A nanobody against a DUF3969 family protein: substitutions at the interface

Target, a DUF3969 family protein from [Ruminococcus] lactaris: MKTSNKKVNEKIILLSIIGSLDAIKEEAVSIDEIEKFLFSPHIYHKLKQKGYSGDILQIIEEGCELEDIFSLLPDKFDGVIDNMRRKSLLLLKNYEEYNHFFWLDE
Starting nanobody: QVQLVETGGGLVQAGGSLRLSCATSGFPGRGLTRGWYRQAPGKERELVASITAVGFTKYADSVKGRFTISRDNAKNTISLEMNSLKPDDTAVYYCNIRFLVLPDVTNWGQGTQVTVSS

Predicted complex (target, then binder):
């Protein structure tokens, strides 16, 4: 992701968060896979170093807890997923209309 | 069930050092905020230090510069290095886990006594 298109990249990250949460809920991917791919301390620090939104960083940090919540507090898990999804959708509404094909040029 | 076991407490003279350790069993553990709290007789339990999954630390003002929290992911433990101990540090020290997304949910250890004599 290029820093010169940070707002576009933030929108793509939010869409990826929402899609990942839905895929976890529908058991299309494992929690462990998404915690390696997206919801990891490594991703958090790379995005922080590049100056990405604190609201997005908070959702990434929340995502790091998902496997532990599933293991320790399974009755709370769906509510946590739904709340993270709702936060991500509200943030997404603040982003300008996406002009397609930027990420395809990568 | 999650079990948290504190070790490393004891009696030490003022100016001395102790290292507390907290071992956890029954969960993978890498994603949670963990902390040390203490409770002196007749007082409320207070935060001493915490460390998040992403490595951010917080300290009580009374211990800044003297105490260091650290996390060892290979051993699934957290530690509290306590230097320049004062009689006011005398308390039972508890480790805990808590969730960023569920702040009202927490688990506590049994506690370890730290006594600092003058």
């Amino acid at each position: 992701m290029k820093t010169s298109n940070k707002k576009v990249n933030e929108k793509i990250i939010l869409l990826s968060i929402i899609g990942s949460l839905d895929a976890i809920k529908e058991e299309a991917v494992s929690i462990d896979e998404i915690e390696k791919f997206l919801f990891s301390p490594h991703i958090y620090h790379k995005l922080k170093q590049k100056g990405y939104s604190g609201d997005i960083l908070q959702i990434i940090e929340e995502g790091c807890e998902l496997e532990d919540i599933f293991s320790l507090l399974p009755d709370k898990f769906d509510g946590v997923i739904d709340n993270m999804r709702r936060k991500s959708l509200l943030l997404l509404k603040n982003y300008e209309e996406y002009n397609h094909f930027f990420w395809l040029d990568e | 069930q999650v079990q948290l076991v504190e070790t490393g407490g004891g009696l030490v003279q003022a100016g001395g050092s102790l290292r507390l350790s907290c071992a956890t069993s029954g969960f993978p553990g890498r994603g949670l905020t963990r902390g040390w709290y203490r409770q002196a007789p007749g007082k409320e339990r207070e935060l001493v230090a915490s460390i998040t999954a992403v490595g951010f630390t917080k300290y009580a003002d009374s211990v800044k510069g003297r105490f260091t929290i650290s996390r060892d992911n290979a051993k699934n433990t957290i530690s509290l290095e306590m230097n320049s101990l004062k009689p006011d540090d005398t308390a039972v020290y508890y480790c805990n886990i808590r969730f960023l997304v569920l702040p009202d949910v927490t688990n506590w250890g049994q506690g370890t006594q730290v006594t600092v004599s003058s």

Residues are numbered sequentially along each chain as shown, not by an antibody scheme. All structures and outcomes here were computed by a model that scores the interface; none was measured.

The target's site is mostly helical and has two characters. One part is acidic, with D32, E35, E61, E62, E65 and D68. The other is greasy, with I69, L72, L73 and V80. In the starting model, the binder's CDR1 lay along the acidic part: R30 formed salt bridges with D32 and E35, and the backbones of G29 and G31 hydrogen-bonded to D68. F27 reached L72. In CDR2, V54 sat among P41, Y44 and E61. In CDR3, F99, L100, V101 and L102 covered much of the greasy surface, and the backbones of L100 and V101 hydrogen-bonded to E65.

1. The first candidate carried G29→L in CDR1. In this variant, predicted recognition of the target was about as good as before, so the starting design remained the running best. G29 had offered only a backbone hydrogen bond to D68. L29 gave that up and touched L72 instead, while the backbones of R30 and L32 now bonded to D68. One plausible reading is that the new greasy contact offset the lost bond.

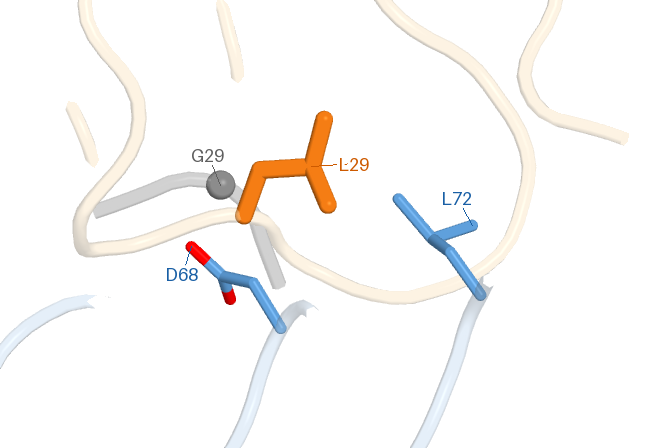
G29→L in close-up, with the old side chain in gray, the new one in orange and the target's D68 and L72 in blue. Each close-up shows one of several predicted models, with close polar atoms joined by dashes; the discussion ignores those that don't recur across predictions.

2. The next candidate combined P28→D and R30→K in CDR1 with R98→G in CDR3. With all three in place, predicted binding stayed about level, and none was carried forward. D28 put a negative charge near D68, also negative, and K30 lost the salt bridges that R30 had made with D32 and E35. Position 98 only grazed E65 before and after. Elsewhere, T52 gained a hydrogen bond to E61. Losses and gains may have balanced, but the three effects cannot be separated.

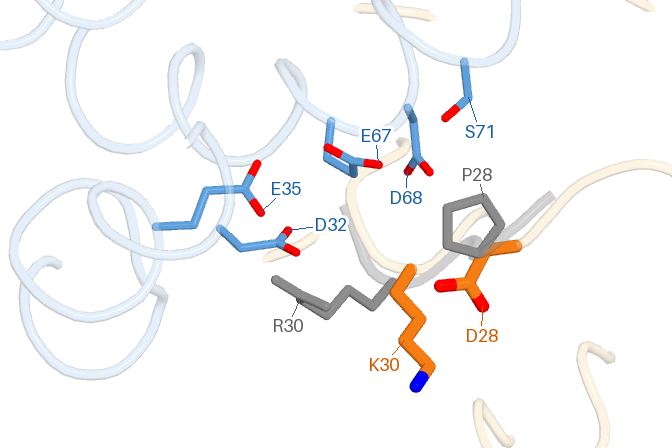
P28→D and R30→K in close-up, with the target's D32, E35, E67, D68 and S71.

3. F56→L changed a CDR2 residue. The predicted interaction between the target and this variant was essentially unaffected, and F56 stayed. The phenylalanine had rested on the target's Y44 and K48; the smaller leucine made only slight contact with either. This suggests that the aromatic ring contributed little to the predicted binding.

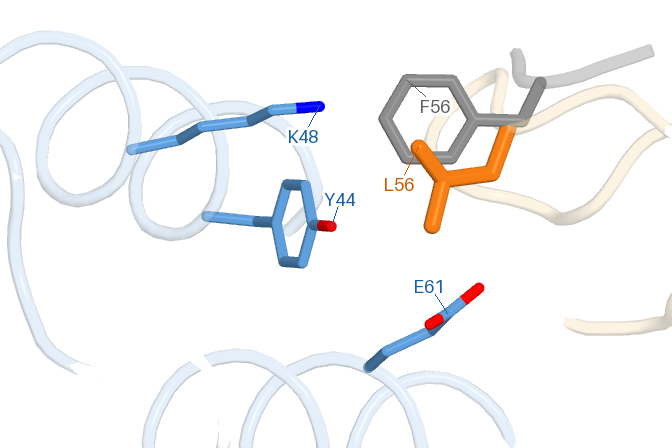
F56→L in close-up, with the target's Y44, K48 and E61.

4. This candidate joined G29→K in CDR1 to L100→V and L102→N in CDR3. Binding-wise, the variant was predicted to be severely impaired, and it was dropped. In the running best, L100 lay against E61 and E62, and L102 against K76 and V80. The model gave no trustworthy placement for the new complex, so there are no new contacts to compare. Placing polar asparagine where leucine had met V80 is a likely liability, but the trio does not show which substitution did the harm.

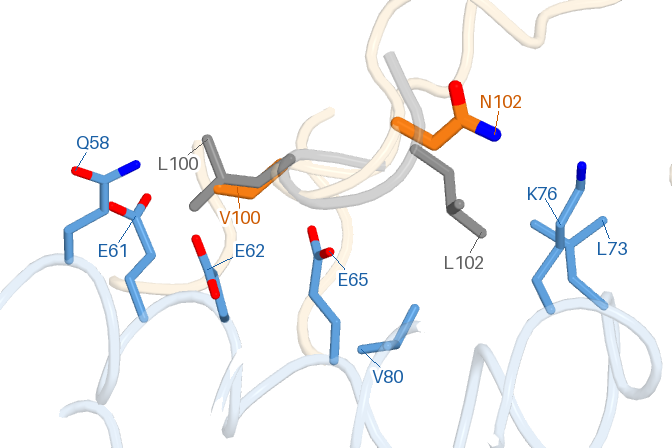
L100→V and L102→N in close-up, with the target's Q58, E61, E62, E65, L73, K76 and V80.

5. V54→Y replaced a small CDR2 residue with a large aromatic one. Looking at this single substitution, the predicted binding verdict was strongly unfavorable, and V54 was kept. V54 had nestled among P41, Y44 and E61, with its backbone hydrogen-bonded to H45. The tyrosine variant could not be placed reliably. Since nothing else changed, the extra bulk is the natural suspect.

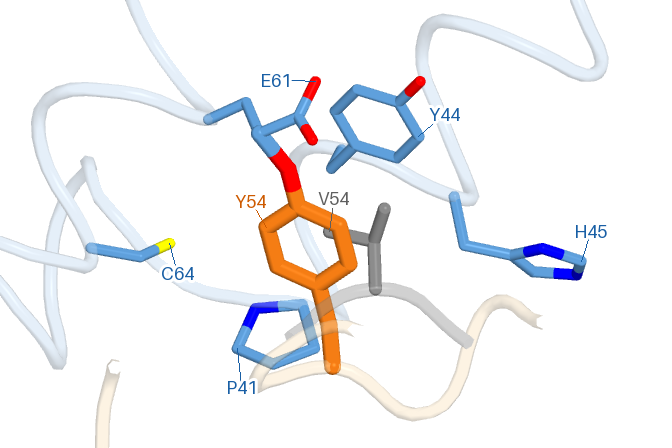
V54→Y in close-up, with the target's P41, Y44, H45, E61 and C64.

6. L100→Y fell in the middle of CDR3. When it was introduced, the complex with the target was predicted to be weaker, and L100 was retained. Y100 still lay against E61 and E62, added Q58, and kept its backbone hydrogen bond to E65. The bond from G29's backbone to D68 disappeared. More contact at this position did not help; perhaps the larger ring disturbed the fit nearby.

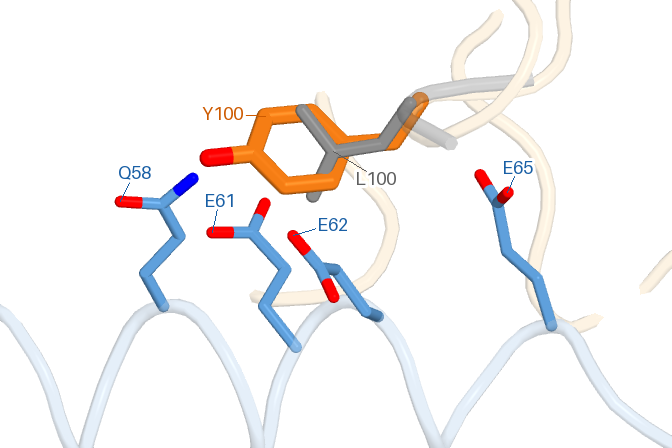
L100→Y in close-up, with the target's Q58, E61, E62 and E65.

7. R98→D reversed a charge at the start of CDR3. In this variant, modelled recognition of the target was intact, neither clearly better nor worse, and R98 stayed. Both side chains only skimmed E65. That remoteness probably explains why even a swap from positive to negative mattered so little.

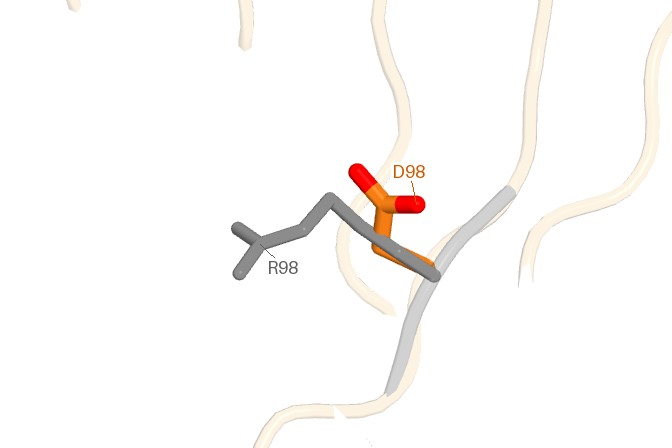
R98→D in close-up, where no target residue is close enough to be drawn.

8. P28→S made a small polar change in CDR1. With it in place, predicted binding rose, and S28 entered the running best. P28 had made only slight contact with E67 and D68, whereas S28 formed a hydrogen bond to D68. A small polar group beside an acidic residue is a sensible match, and that bond may account for the gain.

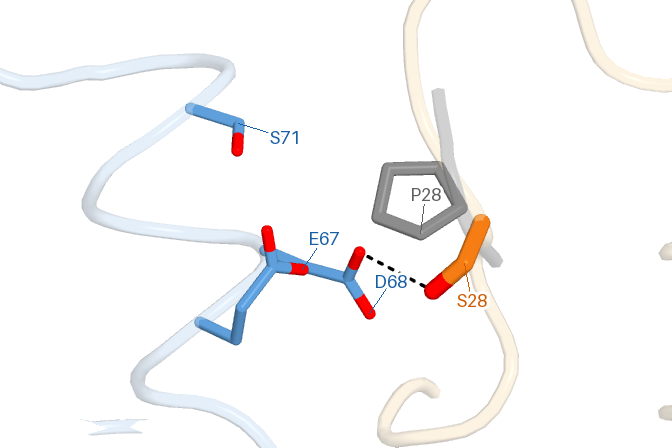
P28→S in close-up, with the target's E67, D68 and S71.

9. F56→R returned to CDR2, now alongside S28. The predicted interaction with the target was neither helped nor hurt to any clear degree, and F56 remained. The ring had rested on Y44, H45 and K48; R56 instead formed a salt bridge with E61. T52 also engaged E61, and F99 reached E65. The new charge pairing may simply have paid for the lost aromatic contacts.

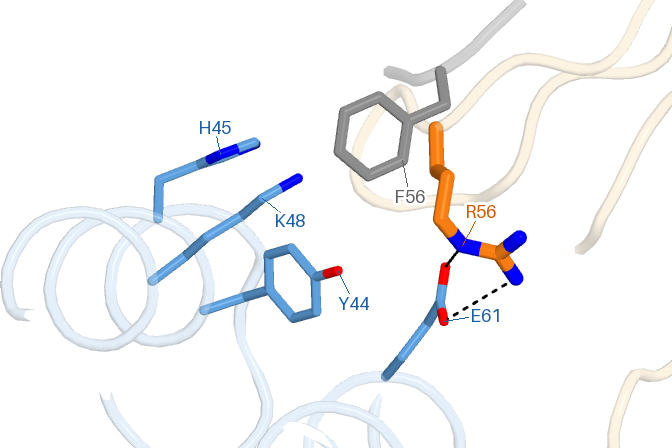
F56→R in close-up, with the target's Y44, H45, K48 and E61.

10. L32→Y enlarged a CDR1 residue. Binding-wise, this variant was predicted to be impaired, so L32 was kept. L32 had touched both E65 and D68, while Y32 kept only D68. New contacts from F99 to E65 and from V101 to I69 did not make up the difference. The tyrosine was probably too large to sit well here.

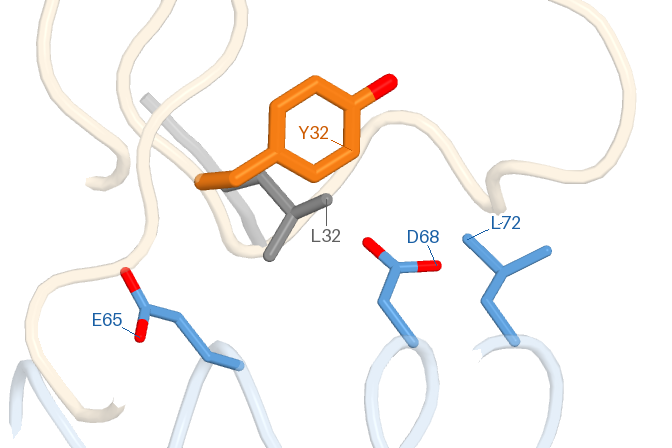
L32→Y in close-up, with the target's E65, D68 and L72.

11. F27→H altered the edge of CDR1. The computed binding verdict was unfavorable, and F27 stayed. H27 still met L72 and even added S71, so contact alone does not explain the loss. Histidine is more polar than phenylalanine, which may make it a poorer partner for a leucine.

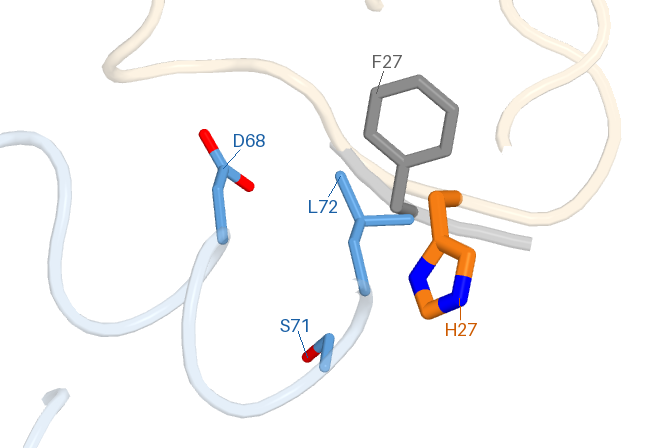
F27→H in close-up, with the target's D68, S71 and L72.

12. This candidate combined G29→L and L32→A in CDR1 with V101→L in CDR3. When all three were introduced, the complex with the target was predicted to be tighter, and all three joined S28 in the running best. L29 touched D68 and L72. A32 gave up its side-chain contacts but gained a backbone hydrogen bond to D68. L101 kept E62, V80 and its backbone bond to E65, and added I69 and M84. S28 lost its hydrogen bond to D68. The longer greasy side chain at 101 is a plausible contributor, but the credit belongs to the set; G29→L alone had earlier made no clear difference.

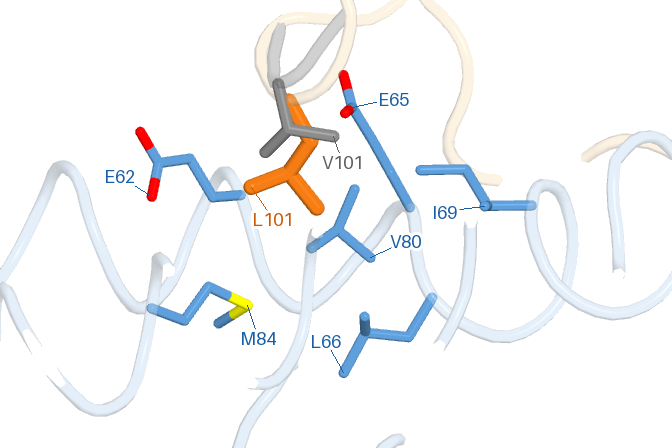
V101→L in close-up, with the target's E62, E65, L66, I69, V80 and M84.

13. R30→K exchanged one positive CDR1 residue for another. In this variant, predicted recognition of the target was intact, with no clear change, and R30 was kept. K30 preserved both salt bridges, to D32 and E35, and the backbone hydrogen bond to D68. Keeping the charge appears to have been enough.

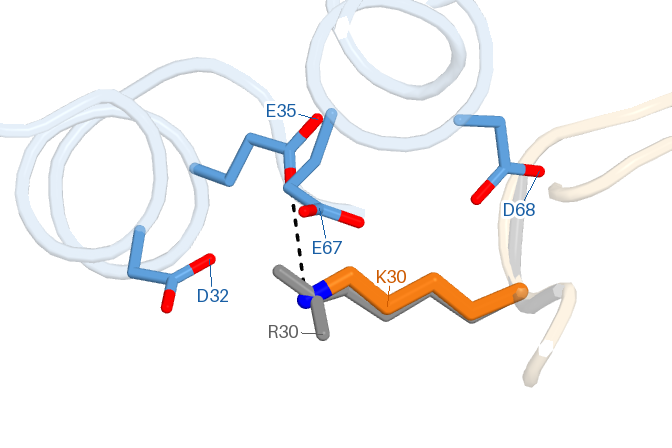
R30→K in close-up, with the target's D32, E35, E67 and D68.

14. G31→R gave a long side chain to a CDR1 position that had none. With it in place, predicted binding fell, and G31 stayed. On paper R31 gained much: a salt bridge with E35, side-chain hydrogen bonds to the backbones of F39 and C64, and contact with P41, all while keeping its backbone bond to D68. Yet R30 lost its salt bridge with D32, L29 left L72 and F56 left Y44. The added bulk may have disturbed these neighbors.

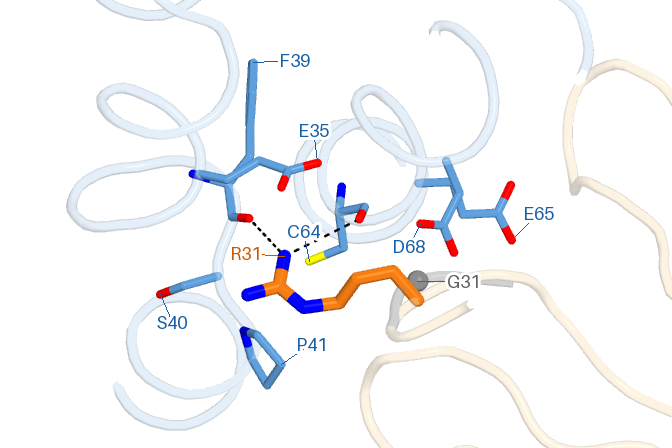
G31→R in close-up, with the target's E35, F39, S40, P41, C64, E65 and D68.

15. F56→R came up again, this time with L29, A32 and L101 present. The predicted interaction with the target benefited, and R56 joined the running best. As before, contacts with Y44 and K48 gave way to a salt bridge with E61. T52 also lay against E61, A53 met C64, and V105 met L73. Opposite charges suit this spot, but the same salt bridge had brought no clear gain in the earlier background, so the contacts do not fully explain the difference.

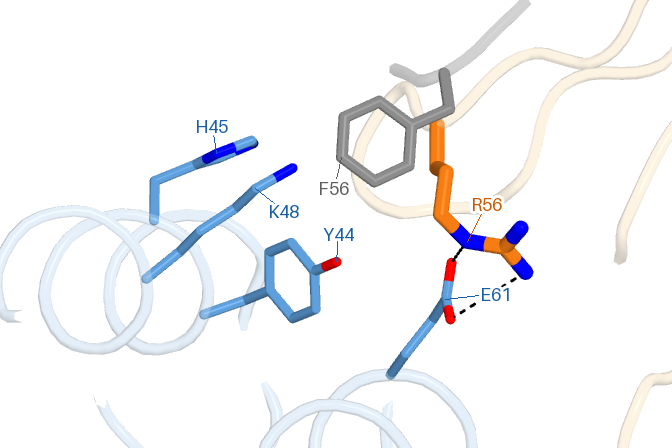
F56→R in close-up, with the target's Y44, H45, K48 and E61.

16. S28→D placed a negative charge in CDR1. Binding-wise, the variant was predicted to be unchanged, within doubt, and S28 was kept. Serine no longer held its hydrogen bond in this background, and both residues made only marginal contact with D68. At that distance, the like charge seems to have cost little.

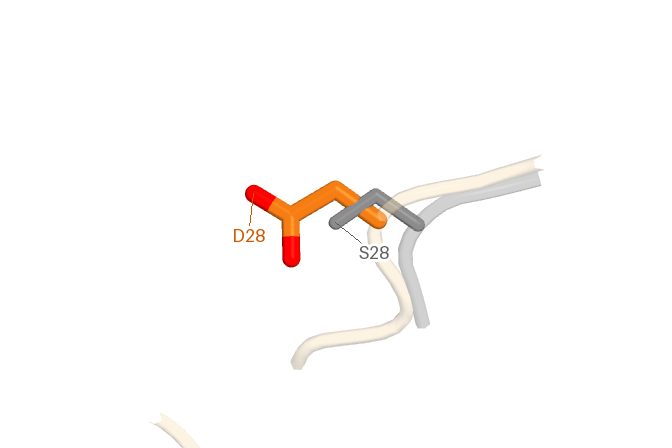
S28→D in close-up, where no target residue is close enough to be drawn.

17. The last candidate carried F27→W and R30→N in CDR1 plus R56→K in CDR2. The predicted binding verdict was unfavorable, and none was adopted. W27 still touched S71 and L72, and K56 kept the salt bridge with E61. N30, which has no charge, lost the salt bridges to D32 and E35 and barely reached D68. That loss is the likeliest cause, though the three were never separated.

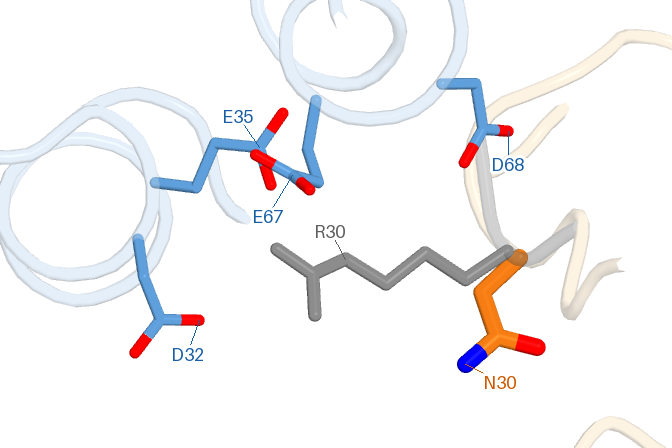
R30→N in close-up, with the target's D32, E35, E67 and D68.

The overall best was therefore the candidate from trial 15, which carried P28→S, G29→L, L32→A, F56→R and V101→L. It was predicted to bind far better than the starting design, with a confidently modelled interface.

Final design: QVQLVETGGGLVQAGGSLRLSCATSGFSLRGATRGWYRQAPGKERELVASITAVGRTKYADSVKGRFTISRDNAKNTISLEMNSLKPDDTAVYYCNIRFLLLPDVTNWGQGTQVTVSS

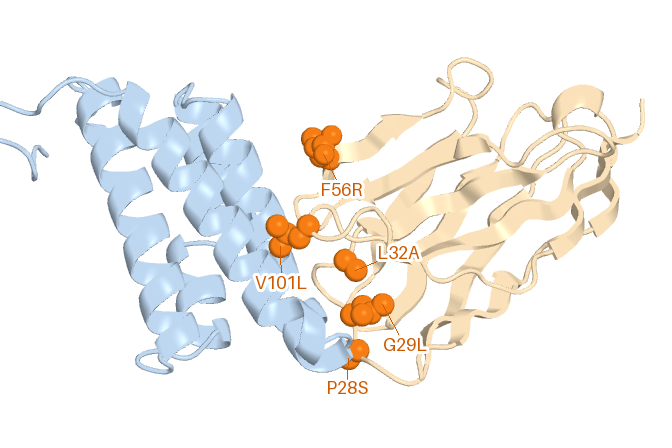
The whole final complex, with the target in pale blue, the binder in pale orange and the side chains that differ from the start as orange spheres.

What does this target want from a binder? The predictions favor a greasy CDR3 against I69, L72, L73, V80 and M84. Leucine suited position 100 better than tyrosine, and leucine at 101 came in with a successful set. Position 102 also lies on this surface, but its one substitution, to asparagine, was tested only in a failed trio. At position 27, phenylalanine was favored over histidine.

Facing the acidic helices, a positive charge at position 30 is a reasonable choice. Lysine matched arginine there, though one mixed variant lost those salt bridges without a clear penalty. Arginine at 56 can pair with E61, with a benefit that depended on the rest of the design. Small residues are the safer choice at 31, 32 and 54, where arginine, tyrosine and tyrosine respectively were predicted to weaken binding. Serine at 28 helped when first introduced, while position 98 tolerated very different residues. The broader caution is that added contacts did not guarantee stronger predicted binding: L100→Y and G31→R both gained some and still fared worse.